# Interface chemistry of a minibinder against a DOMON-like protein

The binder covered a surface made largely of loops on a DOMON-like domain-containing protein from Acetobacteraceae. Every structure and binding effect described here was predicted by computation rather than measured.

Target sequence: MIPSTKPSINGTWAIERQLSSWSNDLFPRESMDLCVSLRIENGNLFYHSVNRTNPDAPPSHFRFDIPLDNRSHPFTGSQRFDHLRGRLLPDGALEILKLKDSAVVLAEIWRRDSDHLLFRWGVSCSAPRGPKAYTEYFSAIDPNGARSHAASF

The starting design was a 67-residue minibinder: MTLEEVKARMAEIKAEAAKLFEIAFFLFYTPPPKIDGLTHDEVSIKIDELDDEYKKLKALKAILEAQ

Structure prediction before any mutation:
């Protein structure tokens, strides 16, 4: 019997702007530049993103490490949220919630789409004029090359 | 509004939004530096207001161009 397995979301991923969409028409689609490293090991998520959308500014880094136990864990690296919660869903998707004062301000689902594509569906729940949604697609990049070139990961 | 006035206003909005998005990306992932007294929430509100106006102008532009 051949075991059925789903492709891992682990890897280093670069945004595919042309495949991605954002609810604001004014979103800077043509310059959006985001790289994300995901690693799930022993029930923990290690996350690192680098945003270089403005090439004249220093890259913006965002990192966290959380257990995927569906419990809220404190986080101090953002002014927008103070807790993170993560879990694997039954279908293998990764759910991440970002919370401020016990309320969800951003919810995200990460899922493999193919051998080379990962996608993120997200909803910003704290926007004063109603929720904002985005669907971002990412293609795999060489993690050894990316790790050997980039201080910005 | 004339077609030229619509186009001019849309260009103004786009330029202003680009500046606000730079601030929003920076603020989301760091403890706050003070940037003209704006918080990420205040920047997000301004972006949404501009986006609402931009969508209306985009629809008006399409109507005027079809004439």

One target loop presented polar N24 and D25 alongside hydrophobic L26, F27 and P28, and both binder helices lay against it. Helix 1 also reached target N54, F62, F81 and L106, and ended beside target S78, Q79 and R80. Helix 2 met the basic target residues R80, R129 and K132, as well as target P128.

Each candidate was made from, and compared with, the best design so far. Substitutions always refer to the binder, and target residues are identified as such.

## The connecting loop and target R80

The first candidate combined E22D and P31L, whose net effect was to boost predicted binding. On helix 1, the shorter D22 kept its hydrogen bond to target N54. In the loop, P31 had only grazed target Q79, whereas L31 lay against target G77 and formed a backbone hydrogen bond to Q79. Replacing proline frees a backbone NH, which may have helped, although neither substitution was tested alone. Both were carried forward.

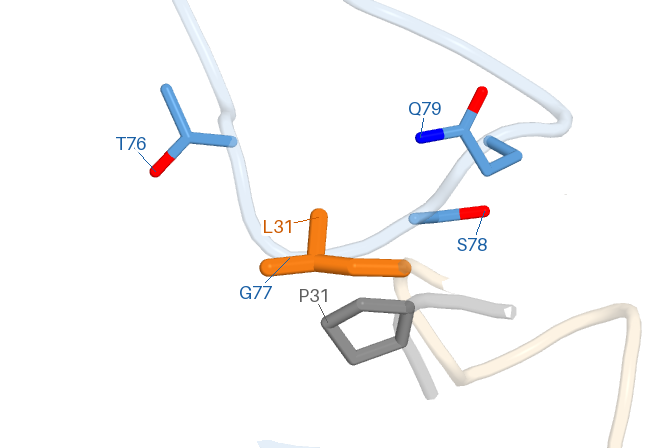
P31L beside target T76, G77, S78 and Q79, with the old side chain in gray, the new one in orange and target residues in blue. Throughout, dashed lines are the polar contacts of just the one model drawn; the text goes by what most predictions agree on, which may be fewer bonds.

H40E, on helix 2, was best summarized as neutral for predicted binding. The histidine's hydrogen bond to target R80 became a salt bridge, but binder D41 lost its own salt bridge to that arginine. One acid apparently just replaced another, and H40 was retained.

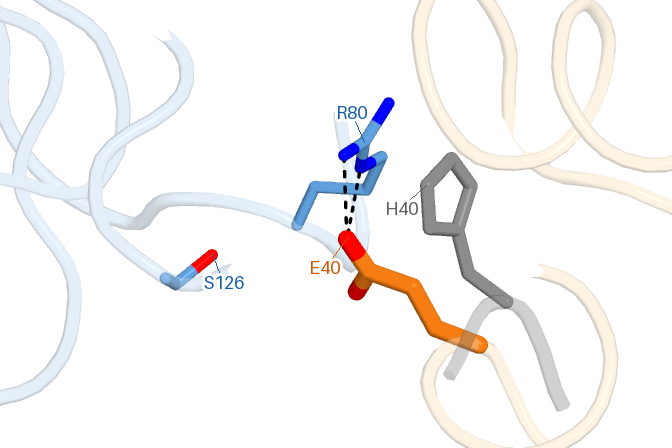
H40E with target R80 and S126.

Incorporating P32I in the loop raised the predicted affinity, and it was kept. The proline had brushed target Q79, and the isoleucine made no lasting contact. Binder L31, however, now also rested on target S78, while binder H40 lost its hydrogen bond to target R80. Removing a rigid proline may have let the loop settle more closely.

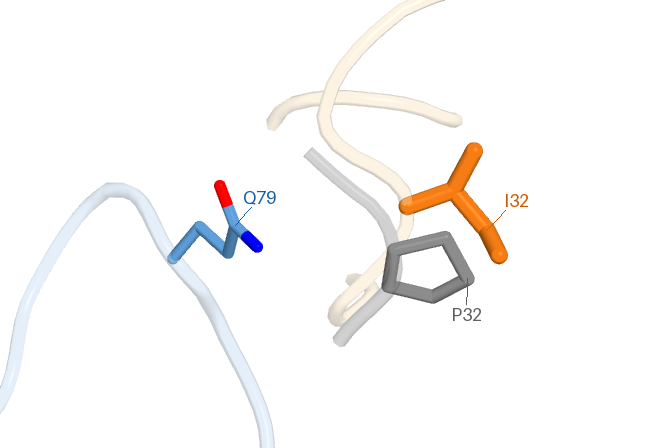
P32I with target Q79.

## Target Q79, F27 and the basic patch

T30V with D48Q likely made a far looser binder, and the pair was discarded. In the loop, T30 had shared a backbone hydrogen bond with target Q79. On helix 2, D48 had hydrogen-bonded to target N24, lain against R129 and formed a salt bridge with K132. Glutamine lacks the charge for that bridge, but no reliable pose emerged and the two effects could not be separated.

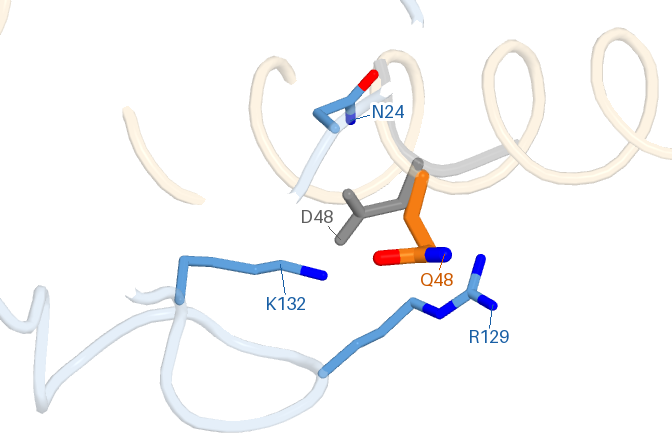
D48Q, laid onto the earlier design's pose, with target N24, R129 and K132.

Predicted affinity for the F25E and L50N candidate fell steeply, and neither substitution was kept. F25 on helix 1 had rested on target F27, and L50 on helix 2 had skimmed target L26. Polar groups beside these hydrophobic residues were plausibly unfavorable, though the model offered no dependable placement to examine.

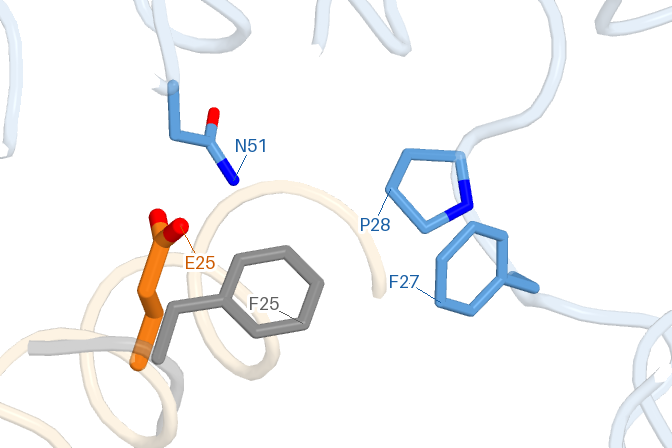
F25E, laid onto the earlier design's pose, with target F27, P28 and N51.

Together, T30S and E49T strengthened predicted binding, and both were adopted. S30 preserved the backbone hydrogen bond to target Q79, and T49 on helix 2 was as marginal to target R129 as the glutamate had been. Binder D51 regained a hydrogen bond to the backbone of target L26 that had lapsed with the first candidate. The contacts did not show which substitution was responsible.

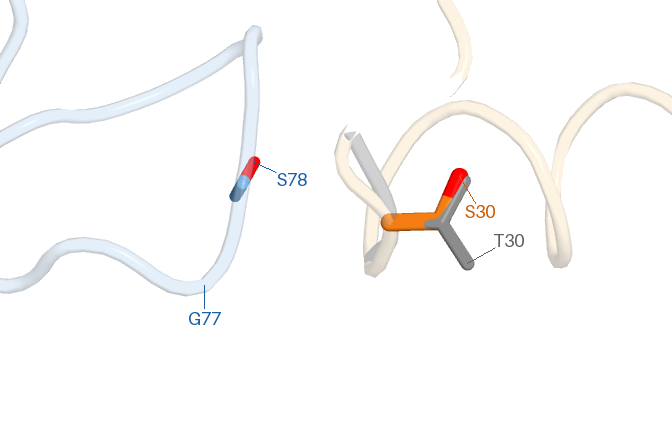
T30S with target G77 and S78.

For D48N, the predicted verdict was much worse, so D48 stayed. Asparagine retained the hydrogen bond to target N24 and the contact with R129, but lost the salt bridge to K132. Because the two side chains are nearly the same shape, the result pointed to negative charge as the requirement, consistent with the earlier candidate containing D48Q.

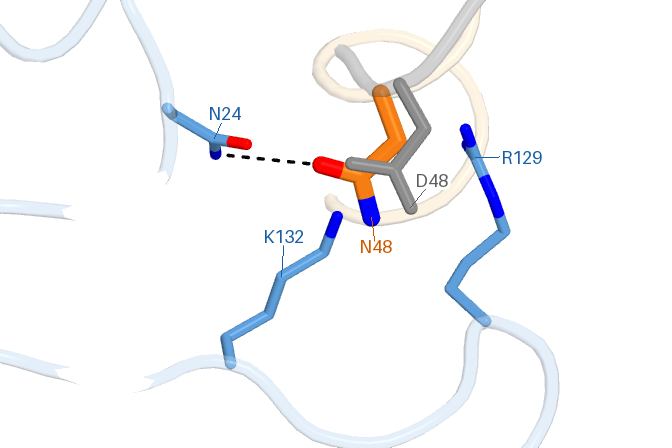
D48N with target N24, R129 and K132.

## Around target L26 and F81

Introducing S44V and I47Y on helix 2 did not appreciably alter predicted affinity, and they were set aside. V44 lay on target P128, as serine had. Where I47 had scarcely reached target N24 and L26, tyrosine pressed against both and hydrogen-bonded to the backbone of L26 and F27. Binder F21, however, lost contact with target N24 and L26, suggesting that one aromatic ring had gained at another's expense.

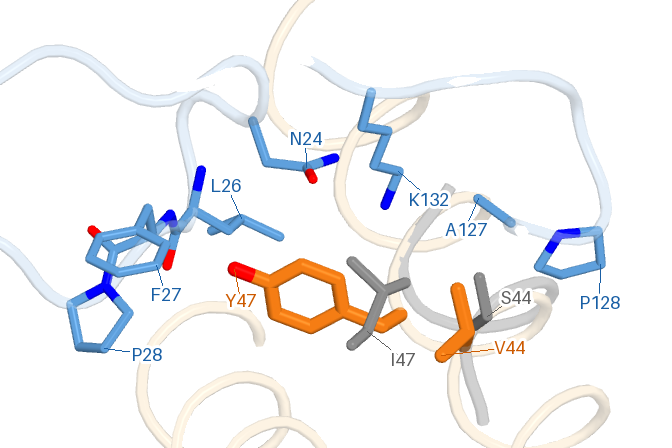
I47Y and S44V with target N24, L26, F27, P28, P128 and K132.

D51S, also on helix 2, likely left the binder neither tighter nor looser, and was not adopted. The aspartate had hydrogen-bonded to target N24 and the backbone of D25 and L26, but sat near the like charge of D25. Serine hydrogen-bonded to target D25 and touched L26. Relief of that repulsion may have offset the lost bonds.

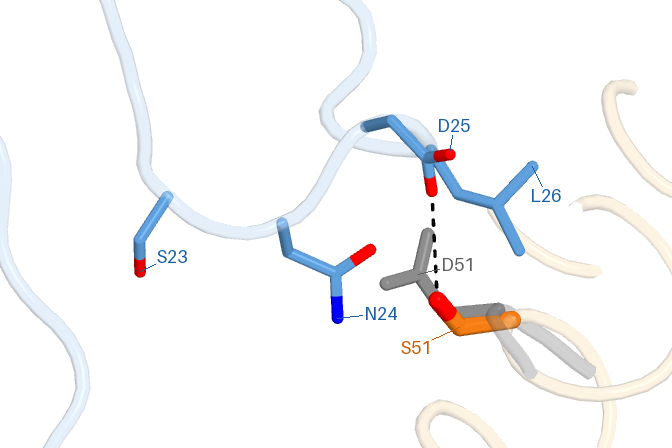
D51S with target S23, N24, D25 and L26.

Predicted affinity went down for the candidate bearing F28Q and K55N, which was rejected. At the end of helix 1, Q28 kept the backbone hydrogen bond to target S78 but lost the ring's contacts with target R80, F81 and L106. On helix 2, N55 hardly reached target D25, against which the lysine had rested. Either loss could have contributed.

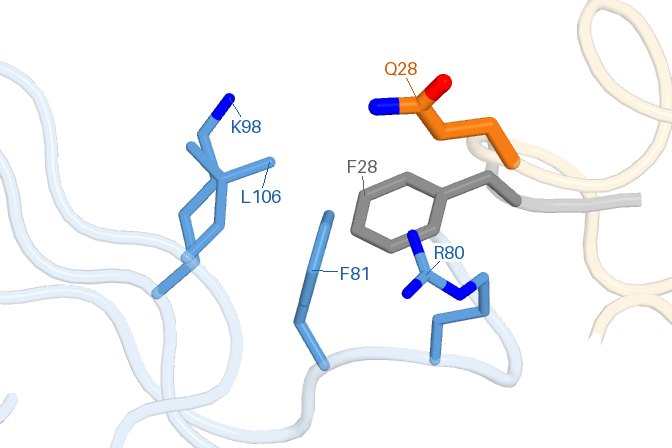
F28Q with target R80, F81, K98 and L106.

The effect of K14R with A17R, both on helix 1, was to reduce predicted binding sharply. K14 had been at the fringe of target L26, and A17 directly against it. An arginine may have been too bulky for the alanine's space, but without a credible pose this remained conjecture. Both were dropped.

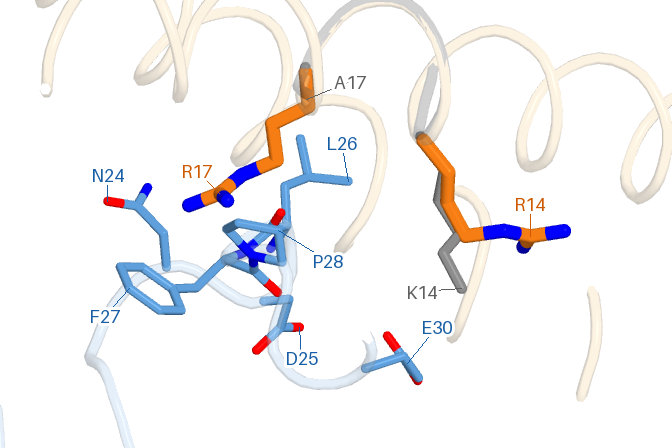
A17R and K14R, laid onto the earlier design's pose, with target N24, D25, L26, F27, P28 and E30.

F25I with L50V was, in a word, neutral in the predictions, and was not retained. I25 gave up the contact with target F27 and only brushed target N51 and S60. Meanwhile V50 settled onto target L26, and binder D51 was no longer close to the like charge of target D25. These changes may have balanced out.

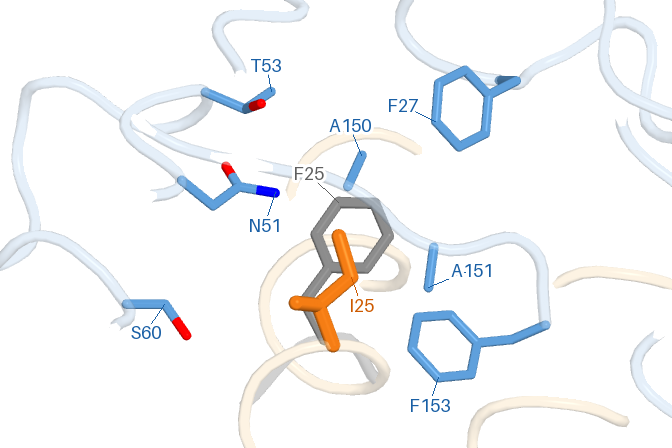
F25I with target F27, N51, T53 and S60.

Incorporating A24K on helix 1 increased predicted affinity, and this candidate became the best design so far. Neither alanine nor lysine touched the target consistently. Binder H40 recovered its hydrogen bond to target R80, and binder D51 no longer sat close to the charge of target D25. The benefit therefore appeared indirect, with no evident mechanism.

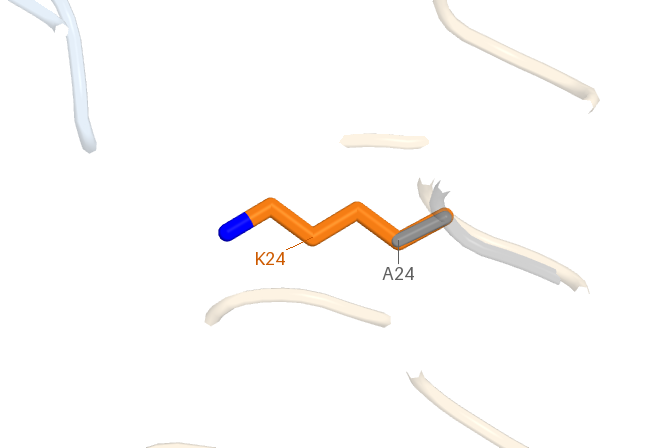
A24K, with no target residue close enough to be drawn.

## The helix faces and the loop between them

F25V likely produced a much looser binder and was discarded. Like isoleucine, valine lost target F27 and made only glancing contact with target N51 and S60, although binder K14 gained a salt bridge to target E30. Loss of the ring could not be the whole explanation, since F25I had been tolerated alongside L50V. Isoleucine's extra carbon or its partner substitution may have made the difference.

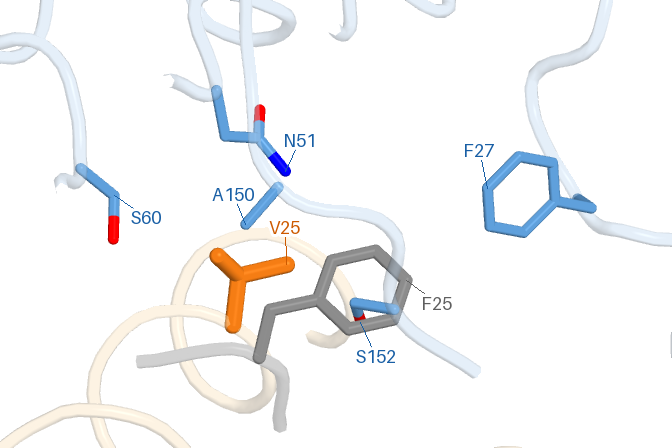
F25V with target F27, N51 and S60.

Predicted affinity for the S30F candidate dropped markedly, so serine remained. The backbone hydrogen bond to target Q79 disappeared and the binder shifted, separating binder D22 from target N54 and binder F25 from target F27. This loop position, which had accommodated threonine and serine, seemed to lack room for a ring.

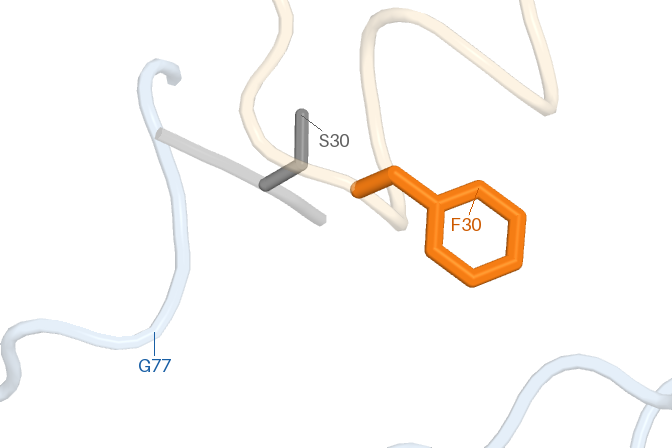
S30F with target G77.

K14I greatly weakened predicted binding and was rejected. Both side chains only grazed target L26, yet hydrogen bonds were lost elsewhere, from binder Y29 to target K98 and from binder D51 to target N24. The local contacts did not account for so large an effect.

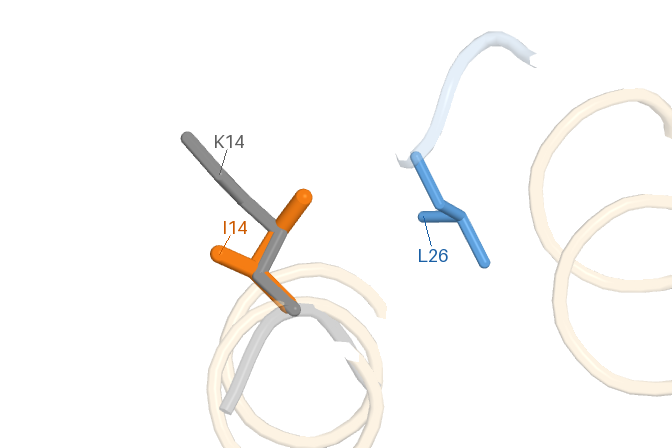
K14I with target L26.

The predicted outcome of D51L was far worse, and aspartate was kept. D51 had hydrogen-bonded to target N24 and the backbone of D25 and L26, and the leucine variant yielded no trustworthy pose. Since serine had been tolerated, this site probably needed a small hydrogen-bonding group more than a charge.

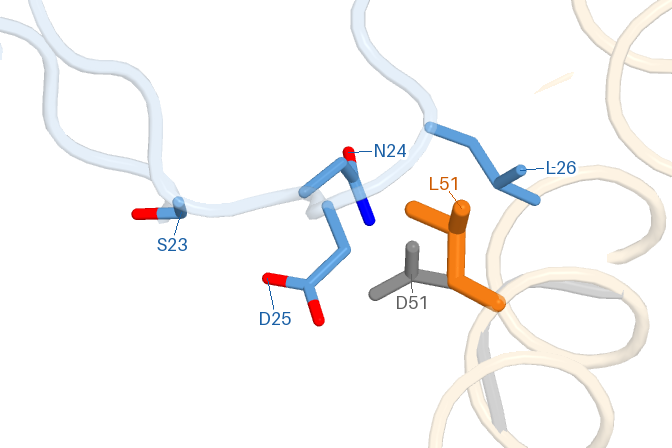
D51L, laid onto the earlier design's pose, with target S23, N24, D25 and L26.

Incorporating F28A lowered predicted affinity, and it was not adopted. The backbone hydrogen bond to target S78 survived, but contacts with target R80, F81, K98 and L106 were lost. As with F28Q, the backbone bond apparently could not make up for the missing ring.

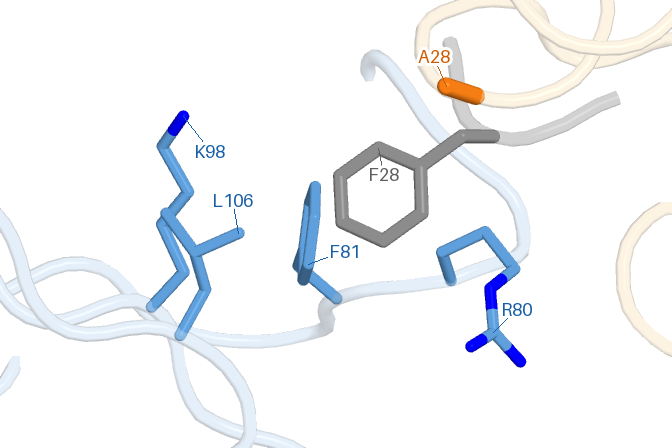
F28A with target R80, F81, K98 and L106.

## What the target wants from a binder

The best design overall carried E22D, A24K, T30S, P31L, P32I and E49T. It was predicted to bind far better than the starting design, with a confidently modelled interface.

Final sequence: MTLEEVKARMAEIKAEAAKLFDIKFFLFYSLIPKIDGLTHDEVSIKIDTLDDEYKKLKALKAILEAQ

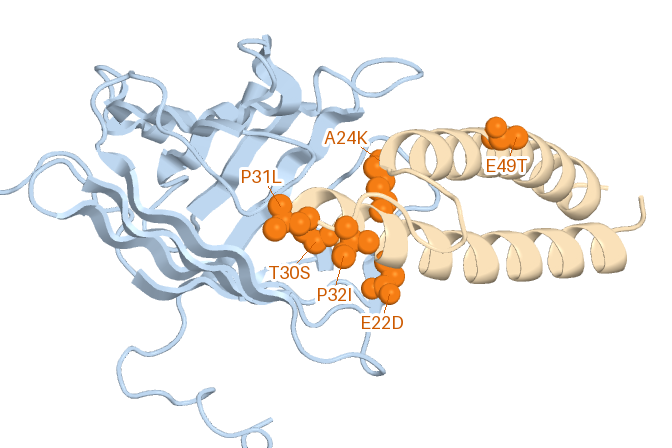
The whole final complex, with the target in pale blue, the binder in pale orange and side chains that differ from the start as orange spheres.

The predictions favored a hydrophobic face on helix 1, with binder F28 against target F81 and L106 and binder F25 on target F27. Binder I13, A17 and F21 covered target L26, and Y29 lay on target F62, though none was varied alone. On helix 2, they favored a negative charge at position 48, facing target K132, and a small hydrogen-bonding residue, aspartate or serine, at 51. In the loop, they favored a small polar residue at 30 and the replacement of proline at 32 and, less certainly, 31, with the backbone bonded to target Q79. Lysine was preferred at 14 and 24, for reasons that remained unclear.

The predictions argued against neutralizing position 48, removing the ring at 28, and placing valine at 25, phenylalanine at 30 or leucine at 51. Arginine at 17 and polar residues at 25 and 50 were also suspect, although tested only in pairs. New contacts offered little predicted benefit when they came at the cost of existing ones.